# Substitutions in a minibinder against Prochlorococcus marinus thymidylate kinase

Target, thymidylate kinase: MKGIFLVLEGIDGCGKSTQIEHLAQWLPLSGLMPSAAKLFITREPGGTRLGKSLRQLLLGTSPTDESPKPLTELLLYAADRAQHVSQVIQPKINNGDWVISDRFSSSTLAYQGFGRRLDKSLIKELENIATQGITPDLTFLLEIPVSESIKRRENTRKDRIESEGEIFLKRVSDGFSYIAKNDNWLVIPANQKKDIVSKQIENKLINYFQNISSLKNERS

Starting minibinder: MRRRTIREFIRAAWEAGGTELSVRRLPDADPPDDPDAPARYVVTAELDGETLRLYYSDAEADEALRR

Here is the predicted structure of the unmutated complex.
Amino acid sequence: MKGIFLVLEGIDGCGKSTQIEHLAQWLPLSGLMPSAAKLFITREPGGTRLGKSLRQLLLGTSPTDESPKPLTELLLYAADRAQHVSQVIQPKINNGDWVISDRFSSSTLAYQGFGRRLDKSLIKELENIATQGITPDLTFLLEIPVSESIKRRENTRKDRIESEGEIFLKRVSDGFSYIAKNDNWLVIPANQKKDIVSKQIENKLINYFQNISSLKNERS
Amino acid sequence: MRRRTIREFIRAAWEAGGTELSVRRLPDADPPDDPDAPARYVVTAELDGETLRLYYSDAEADEALRR
């Protein structure tokens, strides 16, 4: 039986890592997972050893002022994703294990498509290759205002992407909202206390698996 | 010295460059690493070619969930 692939998306500062850390402990305790299943927690970029090097190229700051051009950036994200799917996501799901990822394919459409205004049709074709037929079973969008993202990151070291201006972040935020509507994601208002956000995510997961169980019982 | 919670271990492992982080609830029959405190969770990470593995009791896991 295949495992479950879960993804959290949202602009920087929306609380994805906090919620993933919570789910890492809660989900195995919740009774929702098969007893033999492991829950793998991962992220993009950098979910593999090769991906760690790619993450440094994509998100690191360079003292020589050389940064990837937008097309190079896009291809490096796709390369990271292709390695991540082949080495981690696909094998774990095929083994019946569950995977939660901090970002996946839709982050590229939001940041490189909507944010950098690269050709979205090209991005979709590239992502078809990189994802190798894997799609998330559920995606959560943790939604906050751009102003709140900026405020939350005010005193933190920023990576290269986080150093983009407010206009870029607004385009990315609009991109996530567009994708979430079109792909029927679970949107969570994340401008709330972290425990309230956690409970909302828990309730959505419980409801999703209860609905599946109810439909299967009607067959008998 | 206070043991890292599951959340703290995941964060530390990620910051150290760890990959393939996993959490599994152990069935009651699995032998614990610490015979004085029965483990109910195993947490793993791949770091520098090694598998790091920590075991947590229910009490330790419940404390982490309160955060």

All structures, and all verdicts on whether binding rose, fell or held steady, were computed rather than measured.

## Arg11→Tyr

Arg11, in the binder's first helix, lay against target Glu21 and formed a salt bridge with it. Replacing it with tyrosine was predicted to destabilize the complex severely, so the starting design remained the parent. The mutant could not be placed reliably on the target, leaving no contacts to interpret. Losing the charge pair probably contributed, and a rigid ring may have fitted poorly where a flexible side chain had been.

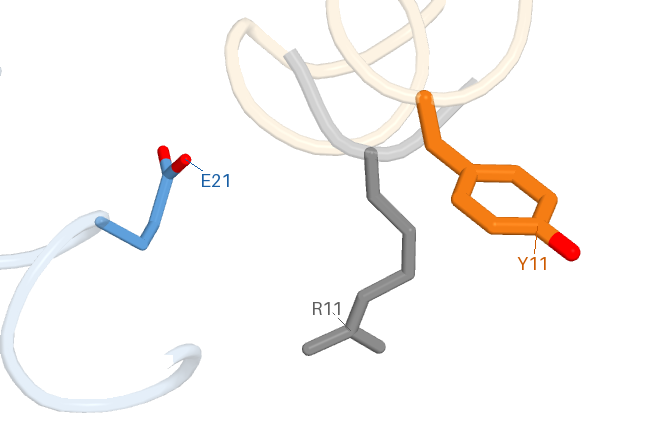
Arg11→Tyr beside target Glu21, with the old side chain in gray, the new one in orange and the target residue in blue. Only one of the repeated predictions is pictured each time, with dashes for its possible hydrogen bonds; the text goes by what most predictions agree on, which may be fewer bonds.

## Asp62→Arg

In the binder's second helix, Asp62 had no consistent contact with the target. Computed binding went up with arginine, and this mutant became the parent.

Arg62 rested against target Leu29, suggesting that its long aliphatic stem reached a nonpolar surface that the short aspartate could not use. Elsewhere, binder Ile10 gained contact with target Ile41 and binder Trp14 with target Ser17 and Ile20, while binder Val23 left target Ala24. The benefit may therefore not have been purely local.

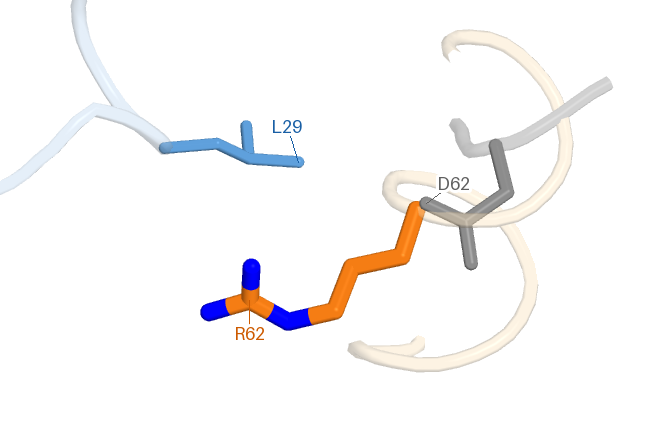
Asp62→Arg shown with target Leu29.

## Arg7→Val

From the first helix, binder Arg7 leaned on target Glu21, hydrogen-bonded to His22 and shared a backbone hydrogen bond with Gln25. Valine was predicted to destabilize the complex and was not kept. It still touched target Glu21 and Gln25 and preserved the backbone bond, but the His22 bond disappeared, as did the contact between binder Ile10 and target Ile41. The likely cost was valine's lack of reach and of a side-chain hydrogen-bond donor.

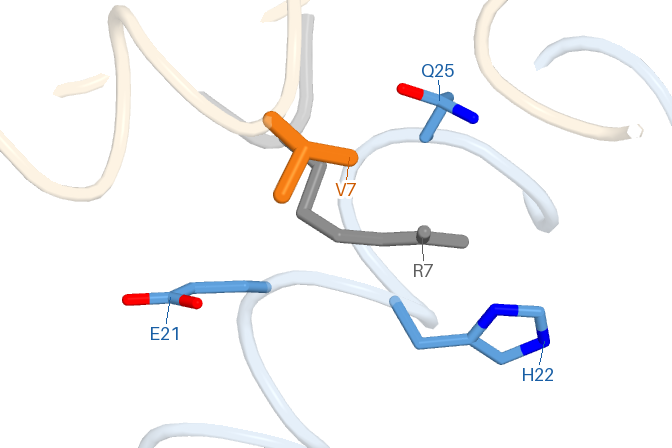
Arg7→Val with target Glu21, His22 and Gln25.

## Ile6→Asn

Neighboring binder Ile6 met target Gln25 through both packing and a backbone hydrogen bond. Asparagine left computed binding essentially unchanged, and the parent was retained. Asn6 hydrogen-bonded to target Gln25, while binder Arg7 lost its bonds to target His22 and Gln25, and binder Ile10 came away from target Ile41. The new polar interaction may have roughly offset these losses.

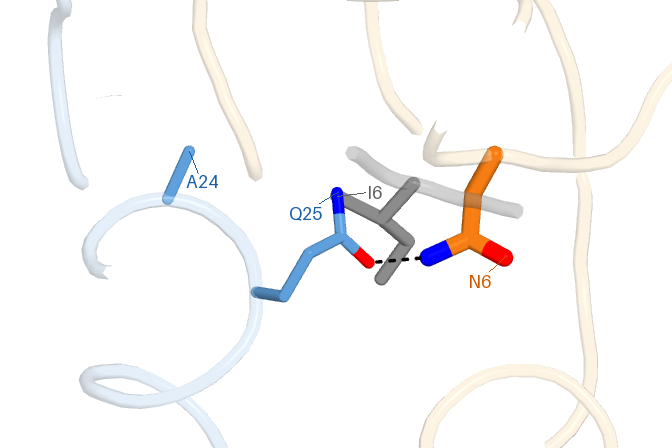
Ile6→Asn near target Ala24 and Gln25.

## Arg11→Gln

This substitution put a neutral amide in place of the binder arginine that paired with target Glu21. Computed binding went down, and Arg11 stayed. Gln11 still lay against the glutamate but could not form a salt bridge, and no other contacts changed. Together with the tyrosine mutant, this suggested that the positive charge mattered beyond simple contact.

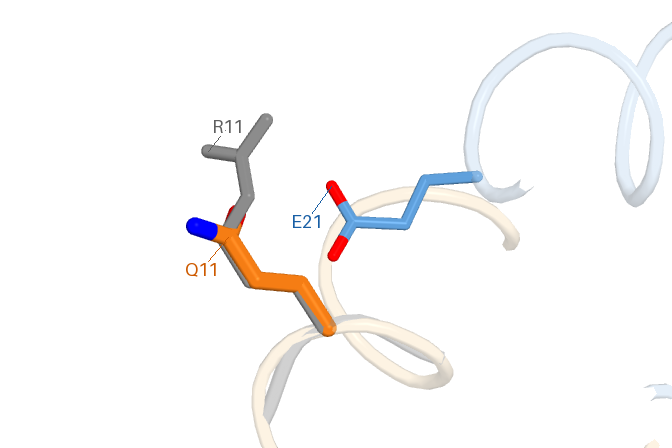
Arg11→Gln opposite target Glu21.

## Ser22→Met

Ser22, on the binder's first strand, touched target Phe40. Methionine was predicted to stabilize the complex and joined Arg62 in the new parent. Met22 contacted both Phe40 and Lys38 of the target. Residues two apart on a strand point to the same face, so a long, flexible, nonpolar side chain could plausibly cover the aromatic ring and the lysine's hydrocarbon stem together.

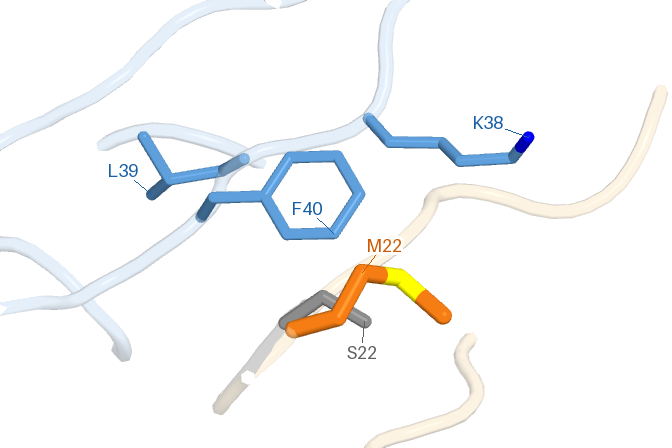
Ser22→Met alongside target Lys38, Leu39 and Phe40.

## Leu21→Phe

On the same strand, binder Leu21 packed against target Ile41, and their backbones shared a hydrogen bond. With phenylalanine, computed binding fell, so leucine was kept. Phe21 preserved both interactions, but binder Ile10 no longer reached Ile41. The larger ring may have disturbed the fit where the binder's helix and strand met the target.

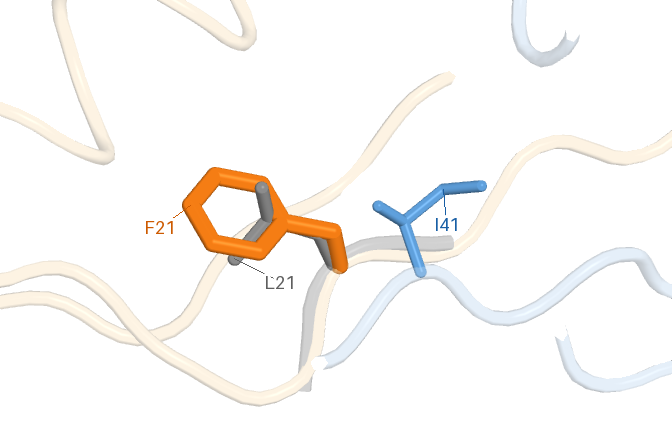
Leu21→Phe next to target Ile41.

## Gly17→Tyr

Gly17, in the loop after the binder's first helix, made a backbone hydrogen bond to target Lys52. The tyrosine substitution was predicted to destabilize the complex and was dropped.

Tyr17 touched target Arg43, Lys52 and Arg55 and hydrogen-bonded to Arg55. Binder Gly18 also gained a backbone bond with target Gly46, and binder Glu20 met target Phe40 and Lys92. However, binder Arg7 lost its hydrogen bonds to target His22 and Gln25, and binder Ile10 lost target Ile41. The extra loop contacts apparently came at the expense of how the helix sat.

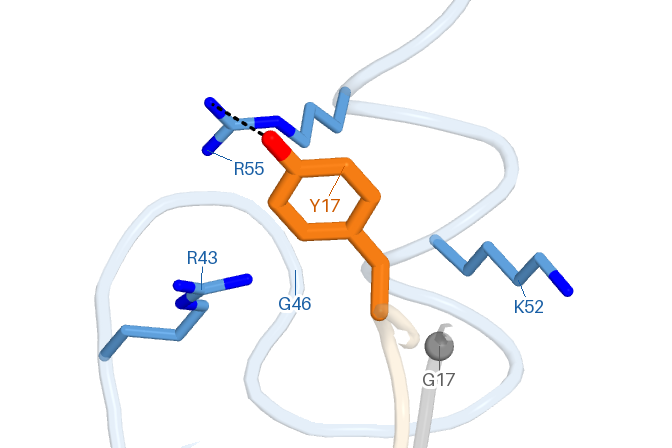
Gly17→Tyr among target Arg43, Gly46, Lys52 and Arg55.

## Met22→Ala

The parent's Met22 spanned target Lys38 and Phe40. Trimming it to alanine lowered computed binding, and methionine stayed. Ala22 touched only Phe40, as serine had, and binder Arg24 now sat near the similarly charged target Lys38. This supported the idea that methionine's value lay in reaching the lysine, with charge repulsion perhaps adding to the loss.

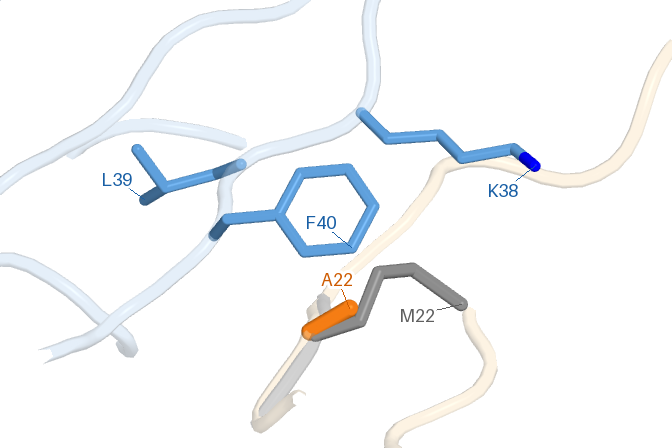
Met22→Ala with target Lys38, Leu39 and Phe40.

## Leu21→Tyr

Here tyrosine replaced binder Leu21, the backbone and packing partner of target Ile41. Computed binding dropped sharply, leaving the parent in place. As with phenylalanine, both local interactions survived while binder Ile10 lost Ile41. The contacts did not explain why tyrosine fared worse, although a hydroxyl in nonpolar surroundings could be costly.

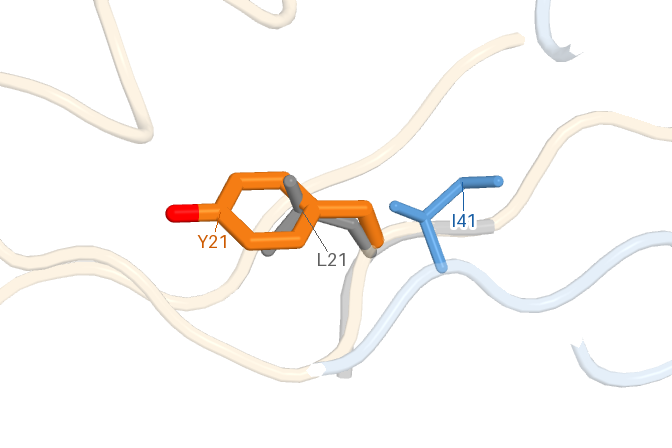
Leu21→Tyr beside target Ile41.

## Tyr41→Val

Tyr41, on the binder's second strand, covered target Pro28 and Leu29. Valine was predicted to destabilize the complex and was not adopted. It only grazed target Leu29, which also lost its contact with binder Leu65, and binder Arg7 came near the positive charge of target Lys194. Valine was probably too short to replace the ring on this nonpolar patch.

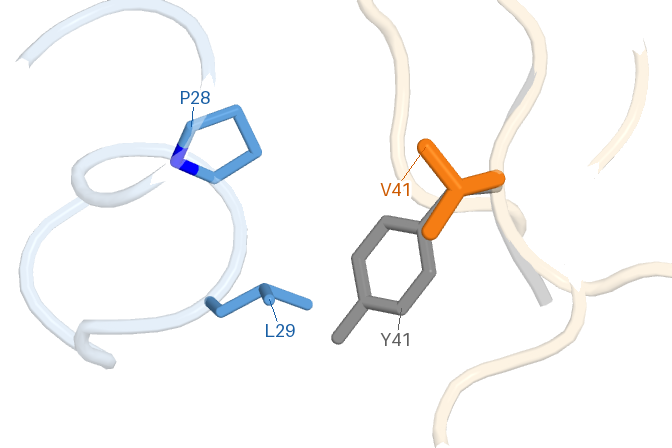
Tyr41→Val facing target Pro28 and Leu29.

## Tyr41→Leu

Leucine was next to replace the binder ring that lay over target Pro28 and Leu29. Computed binding went down, and the parent kept Tyr41. Leu41 reached Leu29 but missed Pro28, binder Ala61 and Leu65 both lost Leu29, and binder Arg7 again approached target Lys194. Hydrophobicity alone seemed insufficient, perhaps because the broad ring also helped seat the second helix.

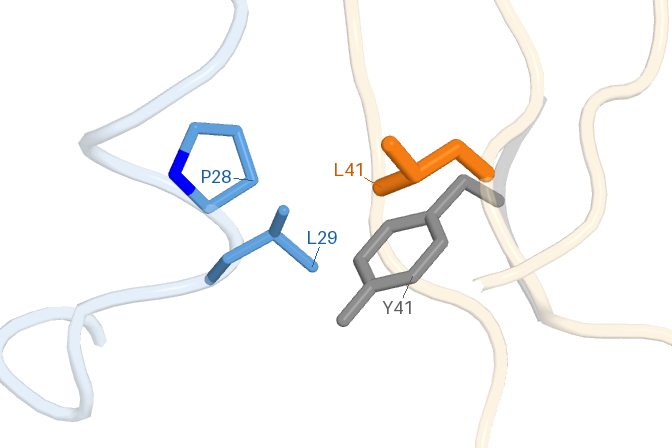
Tyr41→Leu with target Pro28 and Leu29.

## Leu21→Ile

Binder Leu21, paired with target Ile41, was exchanged for its isomer. The substitution was predicted to destabilize the complex greatly and was discarded. Ile21 kept the backbone bond and the packing, while binder Ile10 lost target Ile41 and binder Arg7 neared target Lys194.

These changes hardly accounted for the size of the effect, since the Ile10 contact had also vanished in the tolerated Ile6→Asn mutant. Taken with the aromatic substitutions, the result suggested that this position depended on leucine's particular shape.

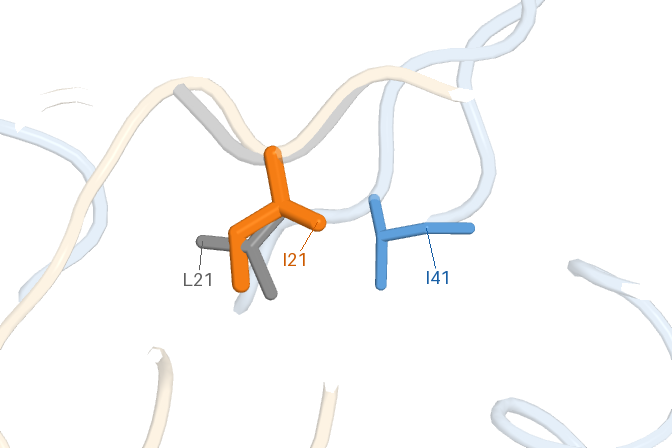
Leu21→Ile shown with target Ile41.

## Gly17→Asp

Aspartate replaced the binder's loop glycine, whose backbone bonded to target Lys52. Computed binding held about level, so the parent did not change. Asp17 kept that bond and added a salt bridge with target Arg43. The cost of desolvating the charges, or of giving up glycine's backbone freedom, may have cancelled any gain.

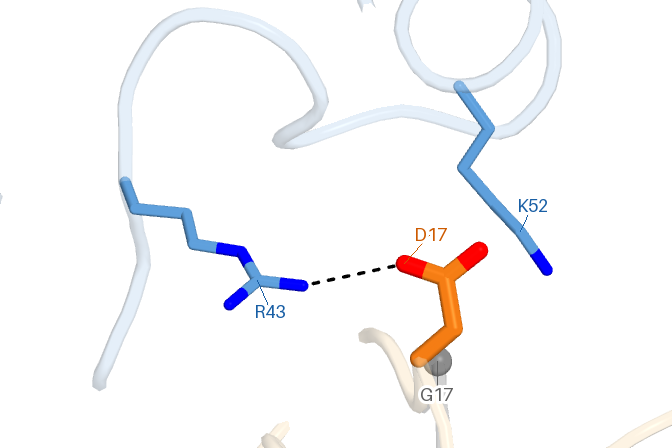
Gly17→Asp near target Arg43 and Lys52.

## Arg25→Trp

Arg25, on the binder's first strand, only brushed target Pro28 and Ser35. Tryptophan sent computed binding steeply down and was not carried forward. Trp25 settled against target Ser35, binder Arg7 gained packing with target His22, and binder Ile10 lost target Ile41. The contacts offered no clear reason for so large a drop, though a bulky ring may have been a poor match for a small polar loop residue.

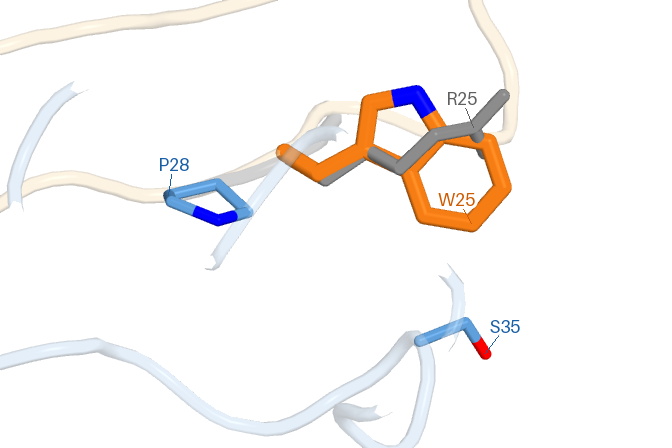
Arg25→Trp with target Pro28 and Ser35.

## Ile6→Ser

In the current parent, Ile6 rested on target Ala24 and Gln25 and had a backbone hydrogen bond with the latter. Serine was predicted to destabilize the complex, so isoleucine stayed.

Ser6 hydrogen-bonded to Gln25 but gave up the packing. Binder Tyr41 gained contacts with target Ala24 and Gln25, yet binder Arg7, Ile10 and Leu65 lost theirs with target Glu21, Ile41 and Leu29, respectively, and binder Arg24 approached target Lys38. Because polar asparagine had been tolerated, serine's small size seemed a likelier cause than its polarity.

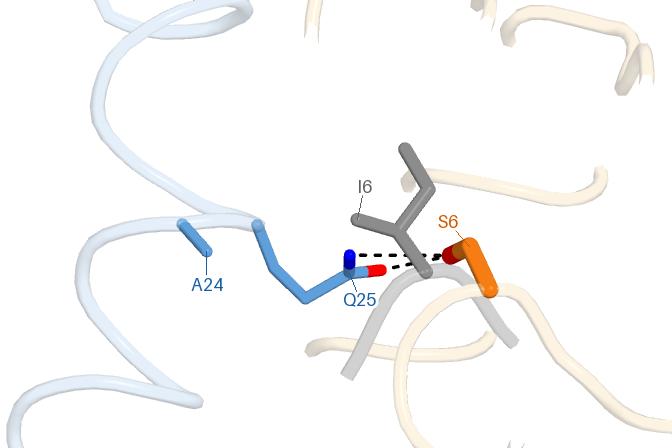
Ile6→Ser beside target Ala24 and Gln25.

## The final design: Asp62→Arg/Ser22→Met

The best design carried Asp62→Arg/Ser22→Met. Its computed binding was far above that of the starting design, and its interface was modelled with confidence.

Final sequence: MRRRTIREFIRAAWEAGGTELMVRRLPDADPPDDPDAPARYVVTAELDGETLRLYYSDAEAREALRR

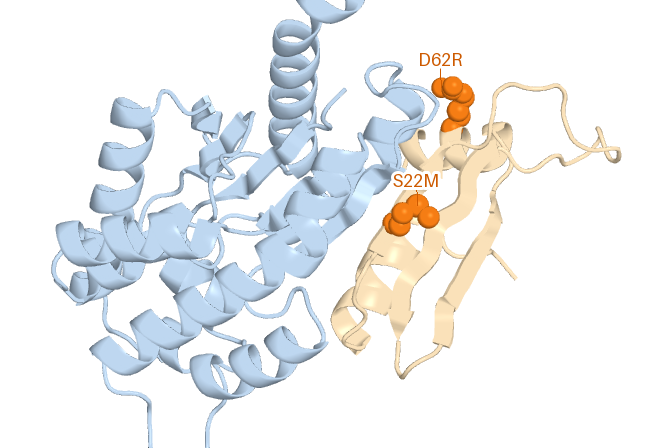
The final complex, with the target in pale blue, the binder in pale orange and the Asp62→Arg/Ser22→Met side chains as orange spheres.

Along the target's Lys38–Ile41 strand, the predictions favored backbone pairing through binder positions 21 and 23, with leucine at 21 and a long nonpolar side chain such as methionine at 22. Over target Pro28 and Leu29, they favored a broad ring at binder position 41, with Ala61, Arg62 and Leu65 also gathered around Leu29.

On the binder's first helix, they favored a positive charge at 11 for target Glu21, a long hydrogen-bond donor at 7 for target His22, and something larger than serine at 6. They argued against aromatic residues or isoleucine at binder position 21, smaller side chains at 22 or 41, and bulky rings at 11, 17 or 25, even where a ring added contacts.